Scientist: The target is a bacterial GIY-YIG nuclease family protein.

Target sequence: MKNVTYILKCSDNSLYTGWTNDIKHRLKMHNEGKGAKYTRGRGPVELVYLEEFDTKQEAMSKEAKIKRLTRKEKLLLIENYQQEQKLNLEH

Starting nanobody, numbered sequentially along the chain: QWQLVESGGGLVQAGGSLRLSCTASGFSLSIRQVGWYRQTAGNEREWVATIFILNLEIYADSVKGRFTISRDNAKNTVYLQMNSLKPEDTAVYYCAAYDSSRGAYSWGQGTPVTVSS

Backbone model:
Amino acid sequence: MKNVTYILKCSDNSLYTGWTNDIKHRLKMHNEGKGAKYTRGRGPVELVYLEEFDTKQEAMSKEAKIKRLTRKEKLLLIENYQQEQKLNLEH
Amino acid sequence: QWQLVESGGGLVQAGGSLRLSCTASGFSLSIRQVGWYRQTAGNEREWVATIFILNLEIYADSVKGRFTISRDNAKNTVYLQMNSLKPEDTAVYYCAAYDSSRGAYSWGQGTPVTVSS
């Protein structure tokens, strides 16, 4: 399993940042309303950012860096990420 | 306006298969999260499966191993391949995607599936 840092957009448009070594399980828990306390009652959630790392420490470090960003900075990070993903899929 | 249209529902015998389609118009599904849900009369919609960015897929326990969600970007369509169908799978099936222009999830109209014993 890859270590990942991820961002969820909740149904109220709030952003949740997390890390995990099992992204499929974590997303299933969020979709079943069993995820983090912050996301409960704010579903369904949308995965808007995903970055893979070789180590847990790297994923946790990136999570911490993202959590210190303002909302505008997080939205720019997400926008750039999603544009990059669209280009990769189209090529 | 952004629209989602489900198709592929119908009547099938237990043990059979159906493939549902969710086609978008007015926007692209290429990197979007799309979920399938189902609803029986008098009940809340039940989550079935979701496909995420990077084509990660998750399934509810009740359908894992029998259903497969997939994406065809060229057709702007997400599929739900339903195998080994059971009478308990009888429901109206809906797809949903986030509509950024409205700030809300868009839902299709639903496609009914009936599995006879």
């Amino acid at each position: 399993m890859k270590n990942v840092t991820y961002i969820l957009k909740c149904s109220d448009n709030s952003l949740y940042t997390g890390w995990t070594n099992d992204i499929k399980h974590r997303l299933k828990m969020h979709n079943e309303g069993k995820g983090a306390k912050y996301t409960r009652g704010r579903g369904p959630v949308e995965l808007v950012y995903l970055e893979e790392f070789d180590t847990k420490q790297e994923a946790m470090s990136k999570e911490a860096k993202i959590k210190r960003l303002t909302r505008k900075e997080k939205l720019l990070l997400i926008e750039n990420y999603q544009q990059e993903q669209k280009l990769n899929l189209e090529h | 306006q952004w629209q989602l249209v489900e198709s592929g529902g119908g009547l099938v015998q237990a043990g059979g298969s159906l493939r549902l389609s969710c086609t978008a118009s007015g926007f692209s599904l290429s990197i979007r999260q799309v979920g399938w849900y189902r609803q029986t009369a008098g009940n809340e919609r039940e989550w079935v499966a979701t496909i995420f960015i990077l084509n990660l897929e998750i399934y509810a326990d009740s359908v894992k191993g029998r259903f497969t969600i997939s994406r065809d970007n060229a057709k702007n369509t997400v599929y739900l391949q339903m195998n080994s169908l059971k009478p308990e799978d009888t429901a109206v099936y809906y797809c949903a995607a986030y509509d950024s222009s409205r700030g809300a999830y868009s839902w299709g109209q639903g496609t009914p599936v009936t599995v006879s014993s």

The structures and binding outcomes here are all predictions, with no measurements behind them.

What does swapping binder glutamine 33 to glutamate and isoleucine 58 to tryptophan do to the interaction?

Colleague: Gln33, in CDR1, hydrogen-bonds to the backbone of target Val45 and Leu47. Ile58, in CDR2, lies against target helix residues Lys24, Leu27, Lys28 and Asn31. The pair loosens the predicted interaction, and no reliable pose emerges. Negative charge near target Glu46 or bulk against the helix could be responsible.

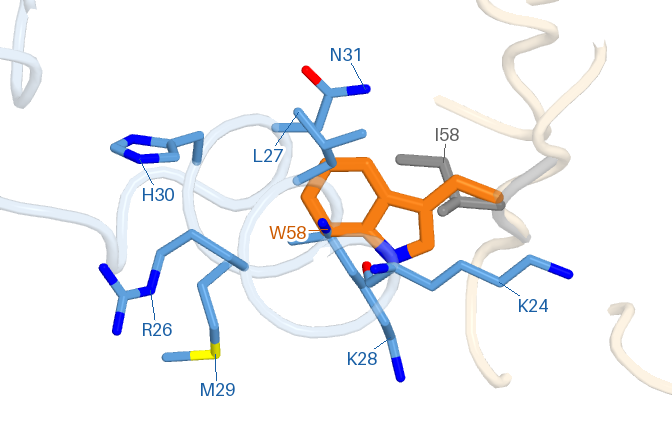
Isoleucine 58 to tryptophan, laid onto the earlier pose, with the old side chain gray, the new one orange and target residues including Leu27 and Lys28 blue. Dashes in these pictures mark polar contacts in a single prediction; some don't hold up in repeat predictions, and the text doesn't count them.

Scientist: How do binder isoleucine 31 to threonine and isoleucine 53 to threonine change affinity?

Colleague: Ile31 meets target Gln82, Gln85 and Lys86, and Ile53 meets target Leu47, Tyr49 and Tyr81. Predicted affinity is probably unchanged. Thr31 only grazes Lys86 and Thr53 has no steady partner, so the contacts don't explain the tolerance.

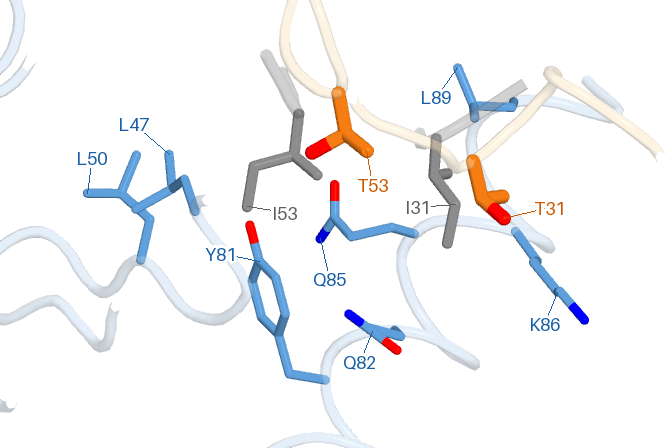
Isoleucines 31 and 53 to threonine, near target Leu47, Tyr81 and Lys86.

Scientist: Should binder leucine 56 to isoleucine and tyrosine 98 to arginine go into affinity maturation?

Colleague: Leu56 touches target Ile23. Tyr98, in CDR3, rests on target Lys9 and Glu46 and hydrogen-bonds to Asn13. They're optional; predicted binding seems unaffected, so the starting design remains the template. Ile56 adds target Lys24, and Arg98 adds a salt bridge to Glu46 and a bond to the target's Cys10 backbone. The cost of shedding water may offset those polar gains.

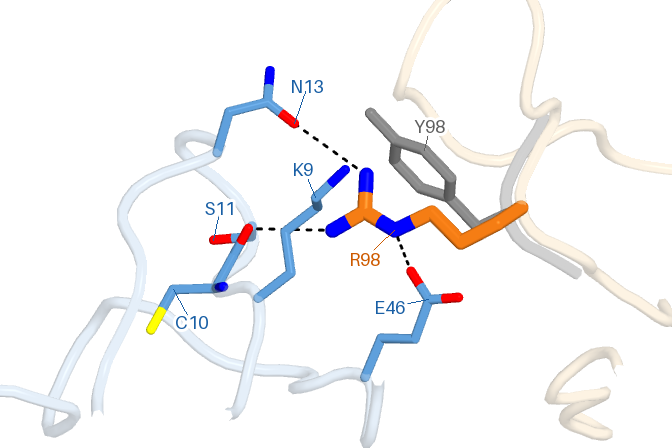
Tyrosine 98 to arginine, near target Cys10, Asn13 and Glu46.

Scientist: Do binder isoleucine 31 to tyrosine and tyrosine 105 to lysine leave binding unchanged?

Colleague: Ile31 sits on the target helix around Gln85, while Tyr105 touches target Pro44 and bonds to its backbone. Yes, predicted binding is about the same. Tyr31 keeps only target Lys86, and Lys105 touches Pro44 without the hydrogen bond, suggesting that bond matters little.

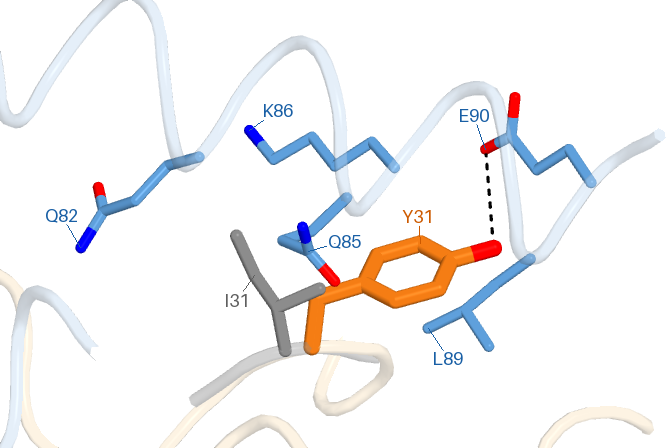
Isoleucine 31 to tyrosine, near target Gln85 and Lys86.

Scientist: What does binder isoleucine 58 to glutamine do alone?

Colleague: Ile58 spans the target helix from Lys24 to Asn31. The swap loosens the modelled interaction, leaving no dependable pose. A polar amide probably suits Leu27 and the lysines' hydrocarbon stems poorly.

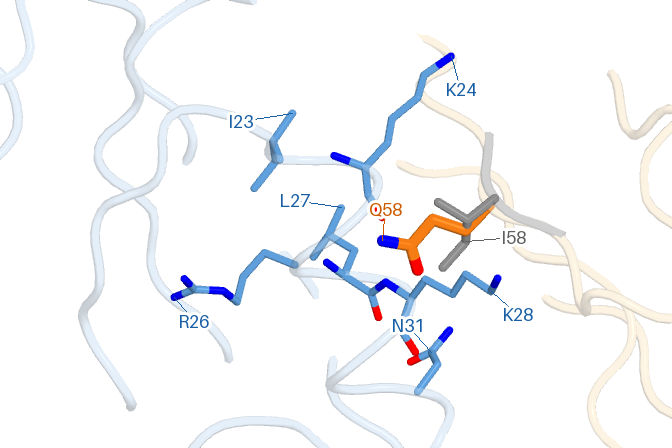
Isoleucine 58 to glutamine, laid onto the earlier pose, near target Lys24, Leu27 and Lys28.

Scientist: How does binder phenylalanine 52 to tryptophan change affinity?

Colleague: Phe52, in CDR2, nestles against target Leu27 and Leu47. The swap probably lowers affinity, by the prediction. The binder can't be placed with confidence, perhaps because the larger ring doesn't fit between those leucines.

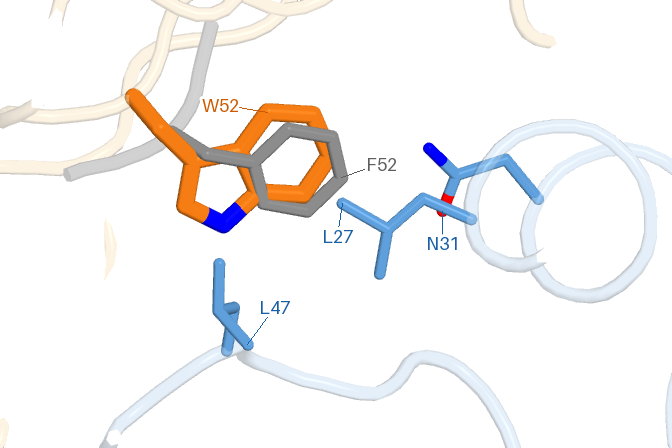
Phenylalanine 52 to tryptophan, near target Leu27, Asn31 and Leu47.

Scientist: Should binder isoleucine 31 to leucine and leucine 56 to isoleucine go forward?

Colleague: Ile31 covers target Gln82, Gln85 and Lys86, and Leu56 meets target Ile23. Yes; they seem to boost predicted binding, and this variant becomes the template. Leu31 trades Gln82 for target Leu89, while Ile56 adds target Lys24. The altered branching may fit the helices better, though neither swap is isolated here.

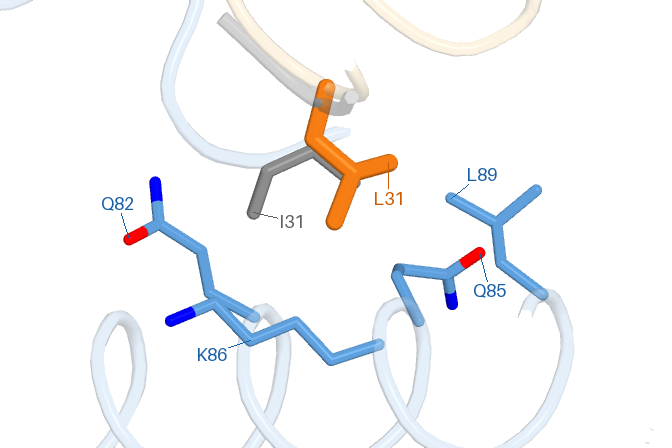
Isoleucine 31 to leucine, near target Gln85, Lys86 and Leu89.

Scientist: Does binding hold with binder leucine 54 to phenylalanine and tyrosine 105 to phenylalanine?

Colleague: Leu54 brushes target Leu50, Tyr81 and Gln85, and Tyr105 rests on target Pro44. No, predicted binding goes down. Phe105 keeps Pro44, and Phe54 presses on its three neighbours plus target Leu47, but binder Ile53 loses Tyr81. The ring at 54 may compete with Ile53 for room.

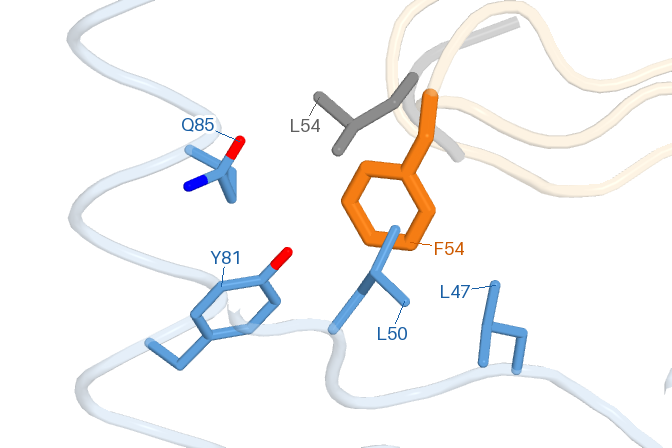
Leucine 54 to phenylalanine, near target Leu47, Leu50 and Tyr81.

Scientist: What do binder isoleucine 53 to methionine and glutamate 57 to threonine do?

Colleague: Ile53 contacts target Leu47 and Tyr81, while Glu57 skims target Lys24. They tighten the predicted interaction greatly, and both enter the template. Met53 adds target Val48, binder Leu54 settles against target Gln85, and Thr57 stays peripheral. Flexible methionine may fill this hydrophobic patch better, but either swap could contribute.

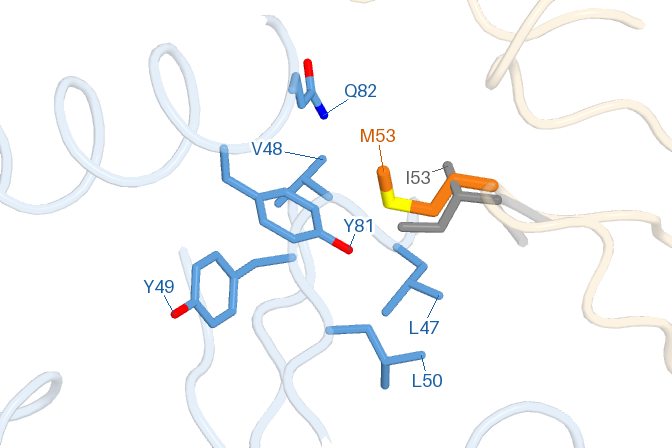
Isoleucine 53 to methionine, near target Leu47, Val48 and Tyr81.

Scientist: How do binder leucine 31 to isoleucine and isoleucine 56 to threonine change affinity?

Colleague: Leu31 lies on target Gln85, Lys86 and Leu89, and Ile56 on target Ile23 and Lys24. Expected affinity falls sharply, with no trustworthy pose. Changing shape at one helix while adding polarity at the other may weaken both footholds.

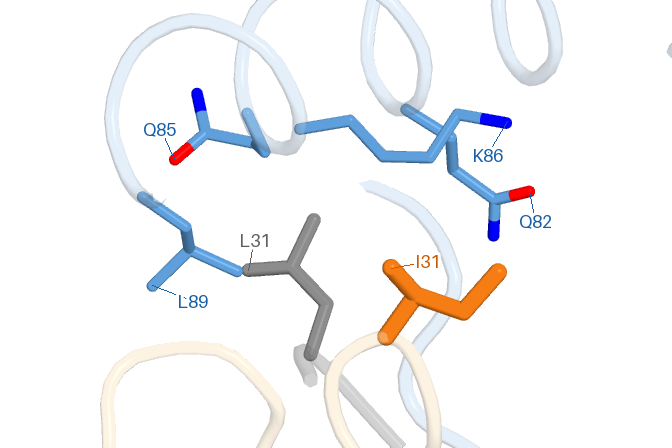
Leucine 31 to isoleucine, near target Gln85, Lys86 and Leu89.

Scientist: Should binder methionine 53 to phenylalanine and tyrosine 59 to tryptophan be kept?

Colleague: Met53 reaches target Leu47, Val48 and Tyr81, while Tyr59 grazes target Lys28. No; they seem to undermine predicted binding. Phe53 retains only Tyr81, Trp59 gains nothing, and binder Ile56 loses target Ile23. A rigid ring may follow the target strand less well than methionine.

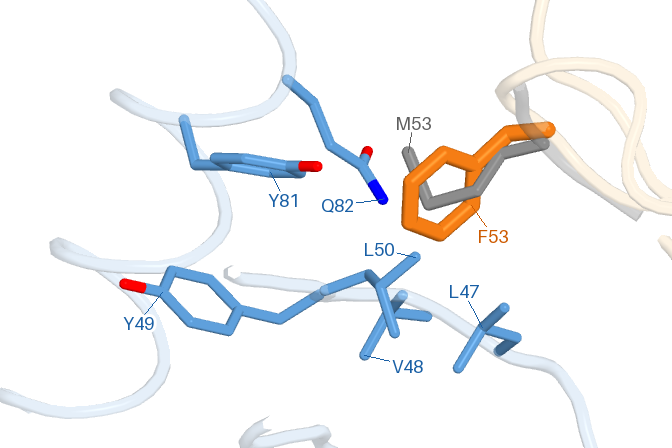
Methionine 53 to phenylalanine, near target Leu47, Val48 and Tyr81.

Scientist: Does binder glutamine 33 to lysine leave binding unchanged?

Colleague: Gln33 bonds to the target backbone at Val45 and Leu47 and leans on Glu46. No, predicted binding drops steeply. Lys33 keeps only the Val45 bond, and binder Ser100 loses its backbone bond to target Lys9. An amide both donates and accepts hydrogen bonds, which probably suits this backbone, whereas lysine only donates.

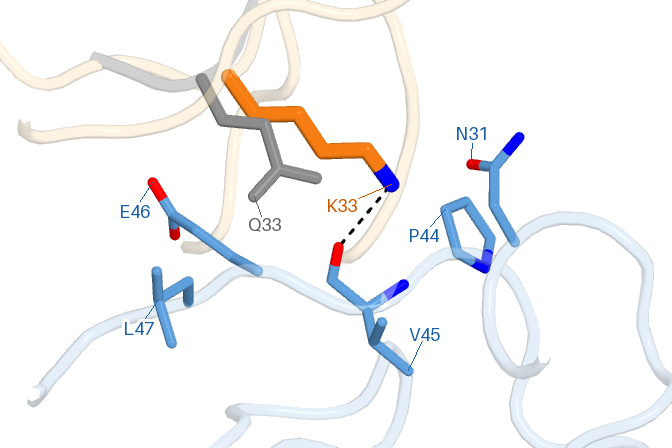
Glutamine 33 to lysine, near target Val45, Glu46 and Leu47.

Scientist: What do binder leucine 31 to tryptophan and isoleucine 56 to glycine do?

Colleague: Leu31 contacts the target helix around Lys86, and Ile56 covers target Ile23 and Lys24. The computed interaction loosens greatly, without a convincing pose. Tryptophan may crowd one helix while glycine leaves the other uncovered.

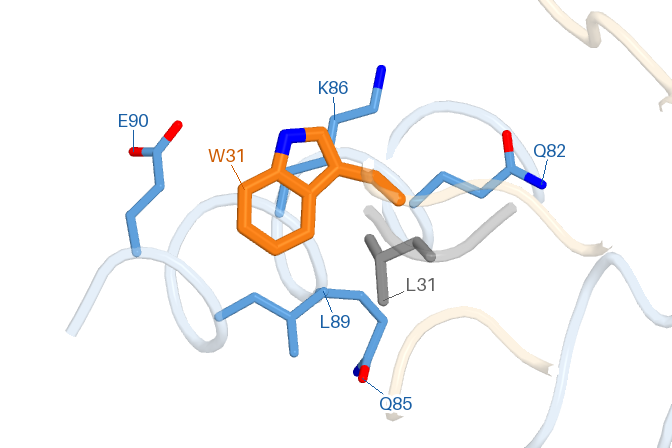
Leucine 31 to tryptophan, near target Gln85, Lys86 and Leu89.

Scientist: How do binder methionine 53 to valine and threonine 57 to glutamate change affinity?

Colleague: Met53 bridges target Leu47, Val48 and Tyr81, while Thr57 hardly reaches target Lys24. They probably lower predicted affinity a great deal. The pose is uncertain. Valine may be too short for the patch, though restoring glutamate could also matter.

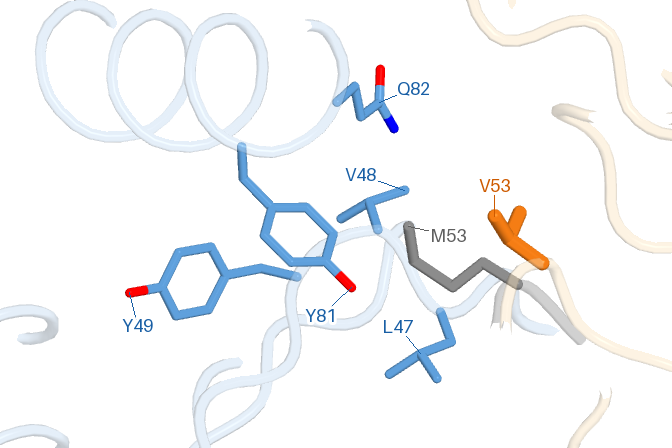
Methionine 53 to valine, near target Leu47, Val48 and Tyr81.

Scientist: Should binder threonine 50 to phenylalanine and phenylalanine 52 to tyrosine go into maturation?

Colleague: Thr50 brushes target Asn31, and Phe52 sits on target Leu27 and Leu47. No; modelled binding seems to suffer. Both new rings contact those same partners, but binder Leu54 loses target Gln85 and binder Ser100 loses its bond to target Lys9. Extra bulk may shift the binder.

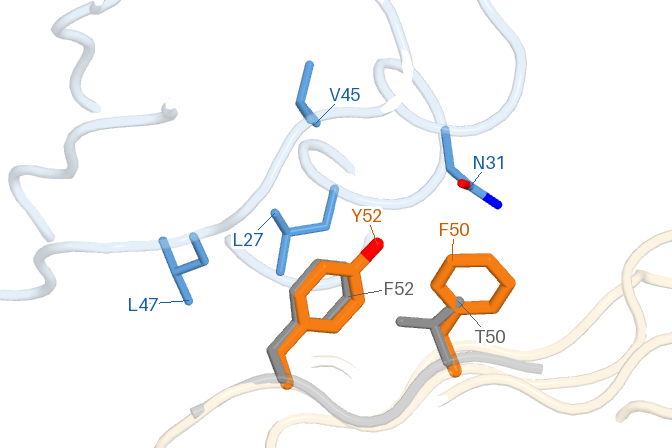
Threonine 50 to phenylalanine and phenylalanine 52 to tyrosine, near target Leu27, Asn31 and Leu47.

Scientist: Does binder glycine 103 to asparagine leave binding unchanged?

Colleague: Gly103, in CDR3, only skims target Ser11. No, predicted binding goes up, and the swap joins the template. Asn103 rests against Ser11 and hydrogen-bonds to its backbone and to target Lys9 and Asn13. Binder Trp47 gains target Asn31, while binder Tyr105 loses target Pro44. The amide probably gives this polar patch partners that glycine can't.

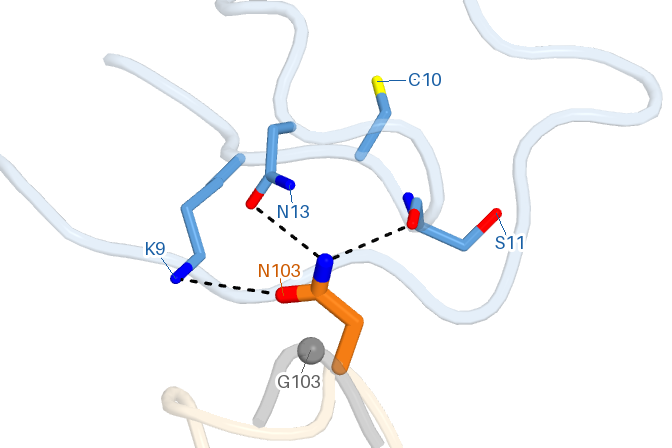
Glycine 103 to asparagine, near target Lys9, Ser11 and Asn13.

Scientist: What does binder leucine 31 to valine do?

Colleague: Leu31 touches target Gln85, Lys86 and Leu89. The swap loosens the predicted interaction severely. Val31 loses Gln85, as does binder Leu54, and binder Ser100 loses its bond to target Glu46. Leucine's reach and shape may help seat this template as a whole.

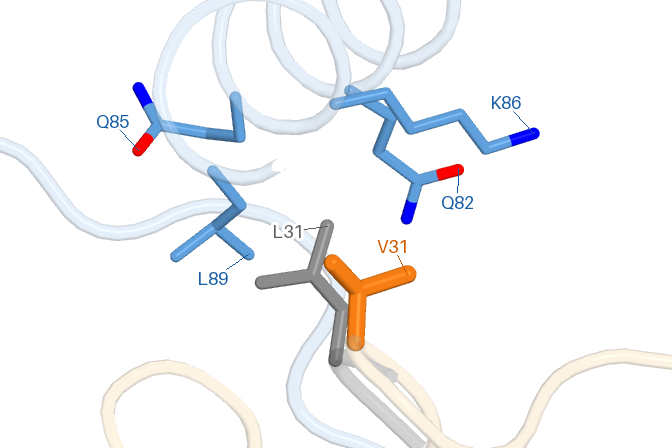
Leucine 31 to valine, near target Gln85, Lys86 and Leu89.

Scientist: How does binder serine 28 to threonine change affinity?

Colleague: Ser28, in CDR1, has no lasting target contact. Predicted affinity is probably unchanged, and the template keeps serine. Thr28 finds no partner either, which likely explains the indifference.

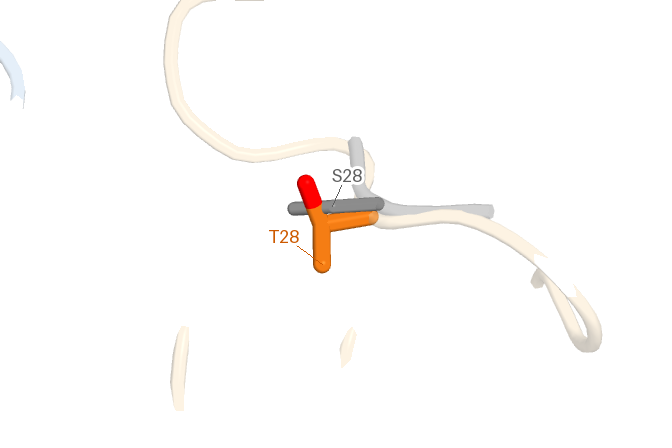
Serine 28 to threonine, with no target residue close enough to draw.

Scientist: Should binder leucine 31 to phenylalanine and isoleucine 58 to leucine go forward?

Colleague: Leu31 meets target Gln85, Lys86 and Leu89, and Ile58 meets target Lys24, Leu27, Lys28 and Asn31. No; they seem to undermine predicted binding badly. Phe31 adds target Gln82, but Leu58 loses Asn31, and the binder's framework Trp47 loses Lys28 and Asn31. Poorer seating on that helix may be the cost, and either swap could cause it.

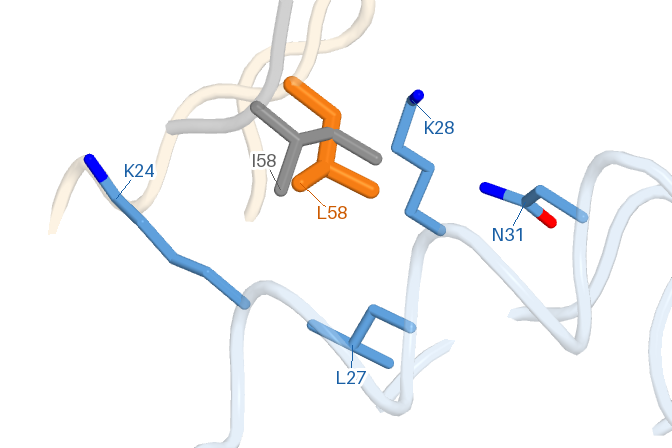
Isoleucine 58 to leucine, near target Lys24, Leu27, Lys28 and Asn31.

Scientist: Which variant ranks best overall?

Colleague: The template carrying Leu31, Met53, Ile56, Thr57 and Asn103. It is predicted to bind far better than the start, with a confidently modelled interface.

Its sequence: QWQLVESGGGLVQAGGSLRLSCTASGFSLSLRQVGWYRQTAGNEREWVATIFMLNITIYADSVKGRFTISRDNAKNTVYLQMNSLKPEDTAVYYCAAYDSSRNAYSWGQGTPVTVSS

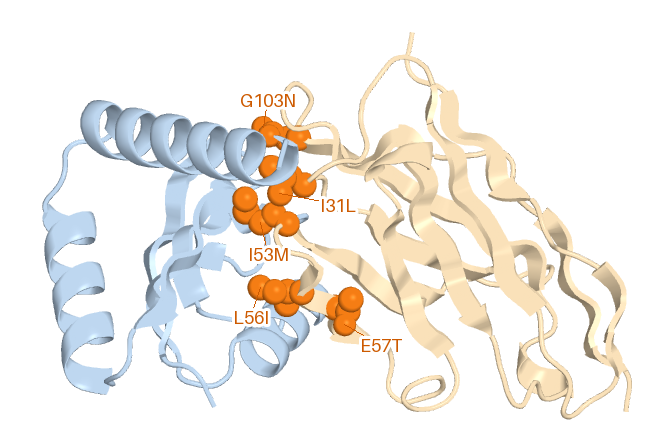
The final complex, with the target pale blue, the binder pale orange and side chains that differ from the start as orange spheres.

Scientist: What does this target want from a binder?

Colleague: The predictions favor closely fitted hydrophobic side chains. In CDR2, that means Phe52 against target Leu27 and Leu47, flexible Met53 against target Leu47, Val48 and Tyr81, and Ile56 and Ile58 along the target helix from Ile23 to Asn31. In CDR1, Leu31 suits the target helix around Lys86.

They also favor amides where target backbone is available: binder Gln33 at target Val45 and Leu47, and binder Asn103 at target Ser11. The framework's Trp47 and Asp61 add packing and a salt bridge at target Lys28.

They disfavor charge at binder position 33, tryptophan at 52, glutamine at 58 and valine replacing Leu31. Every variant putting a new or larger aromatic ring into CDR2 ranks lower, even when it adds contacts, so fit appears to matter more than bulk.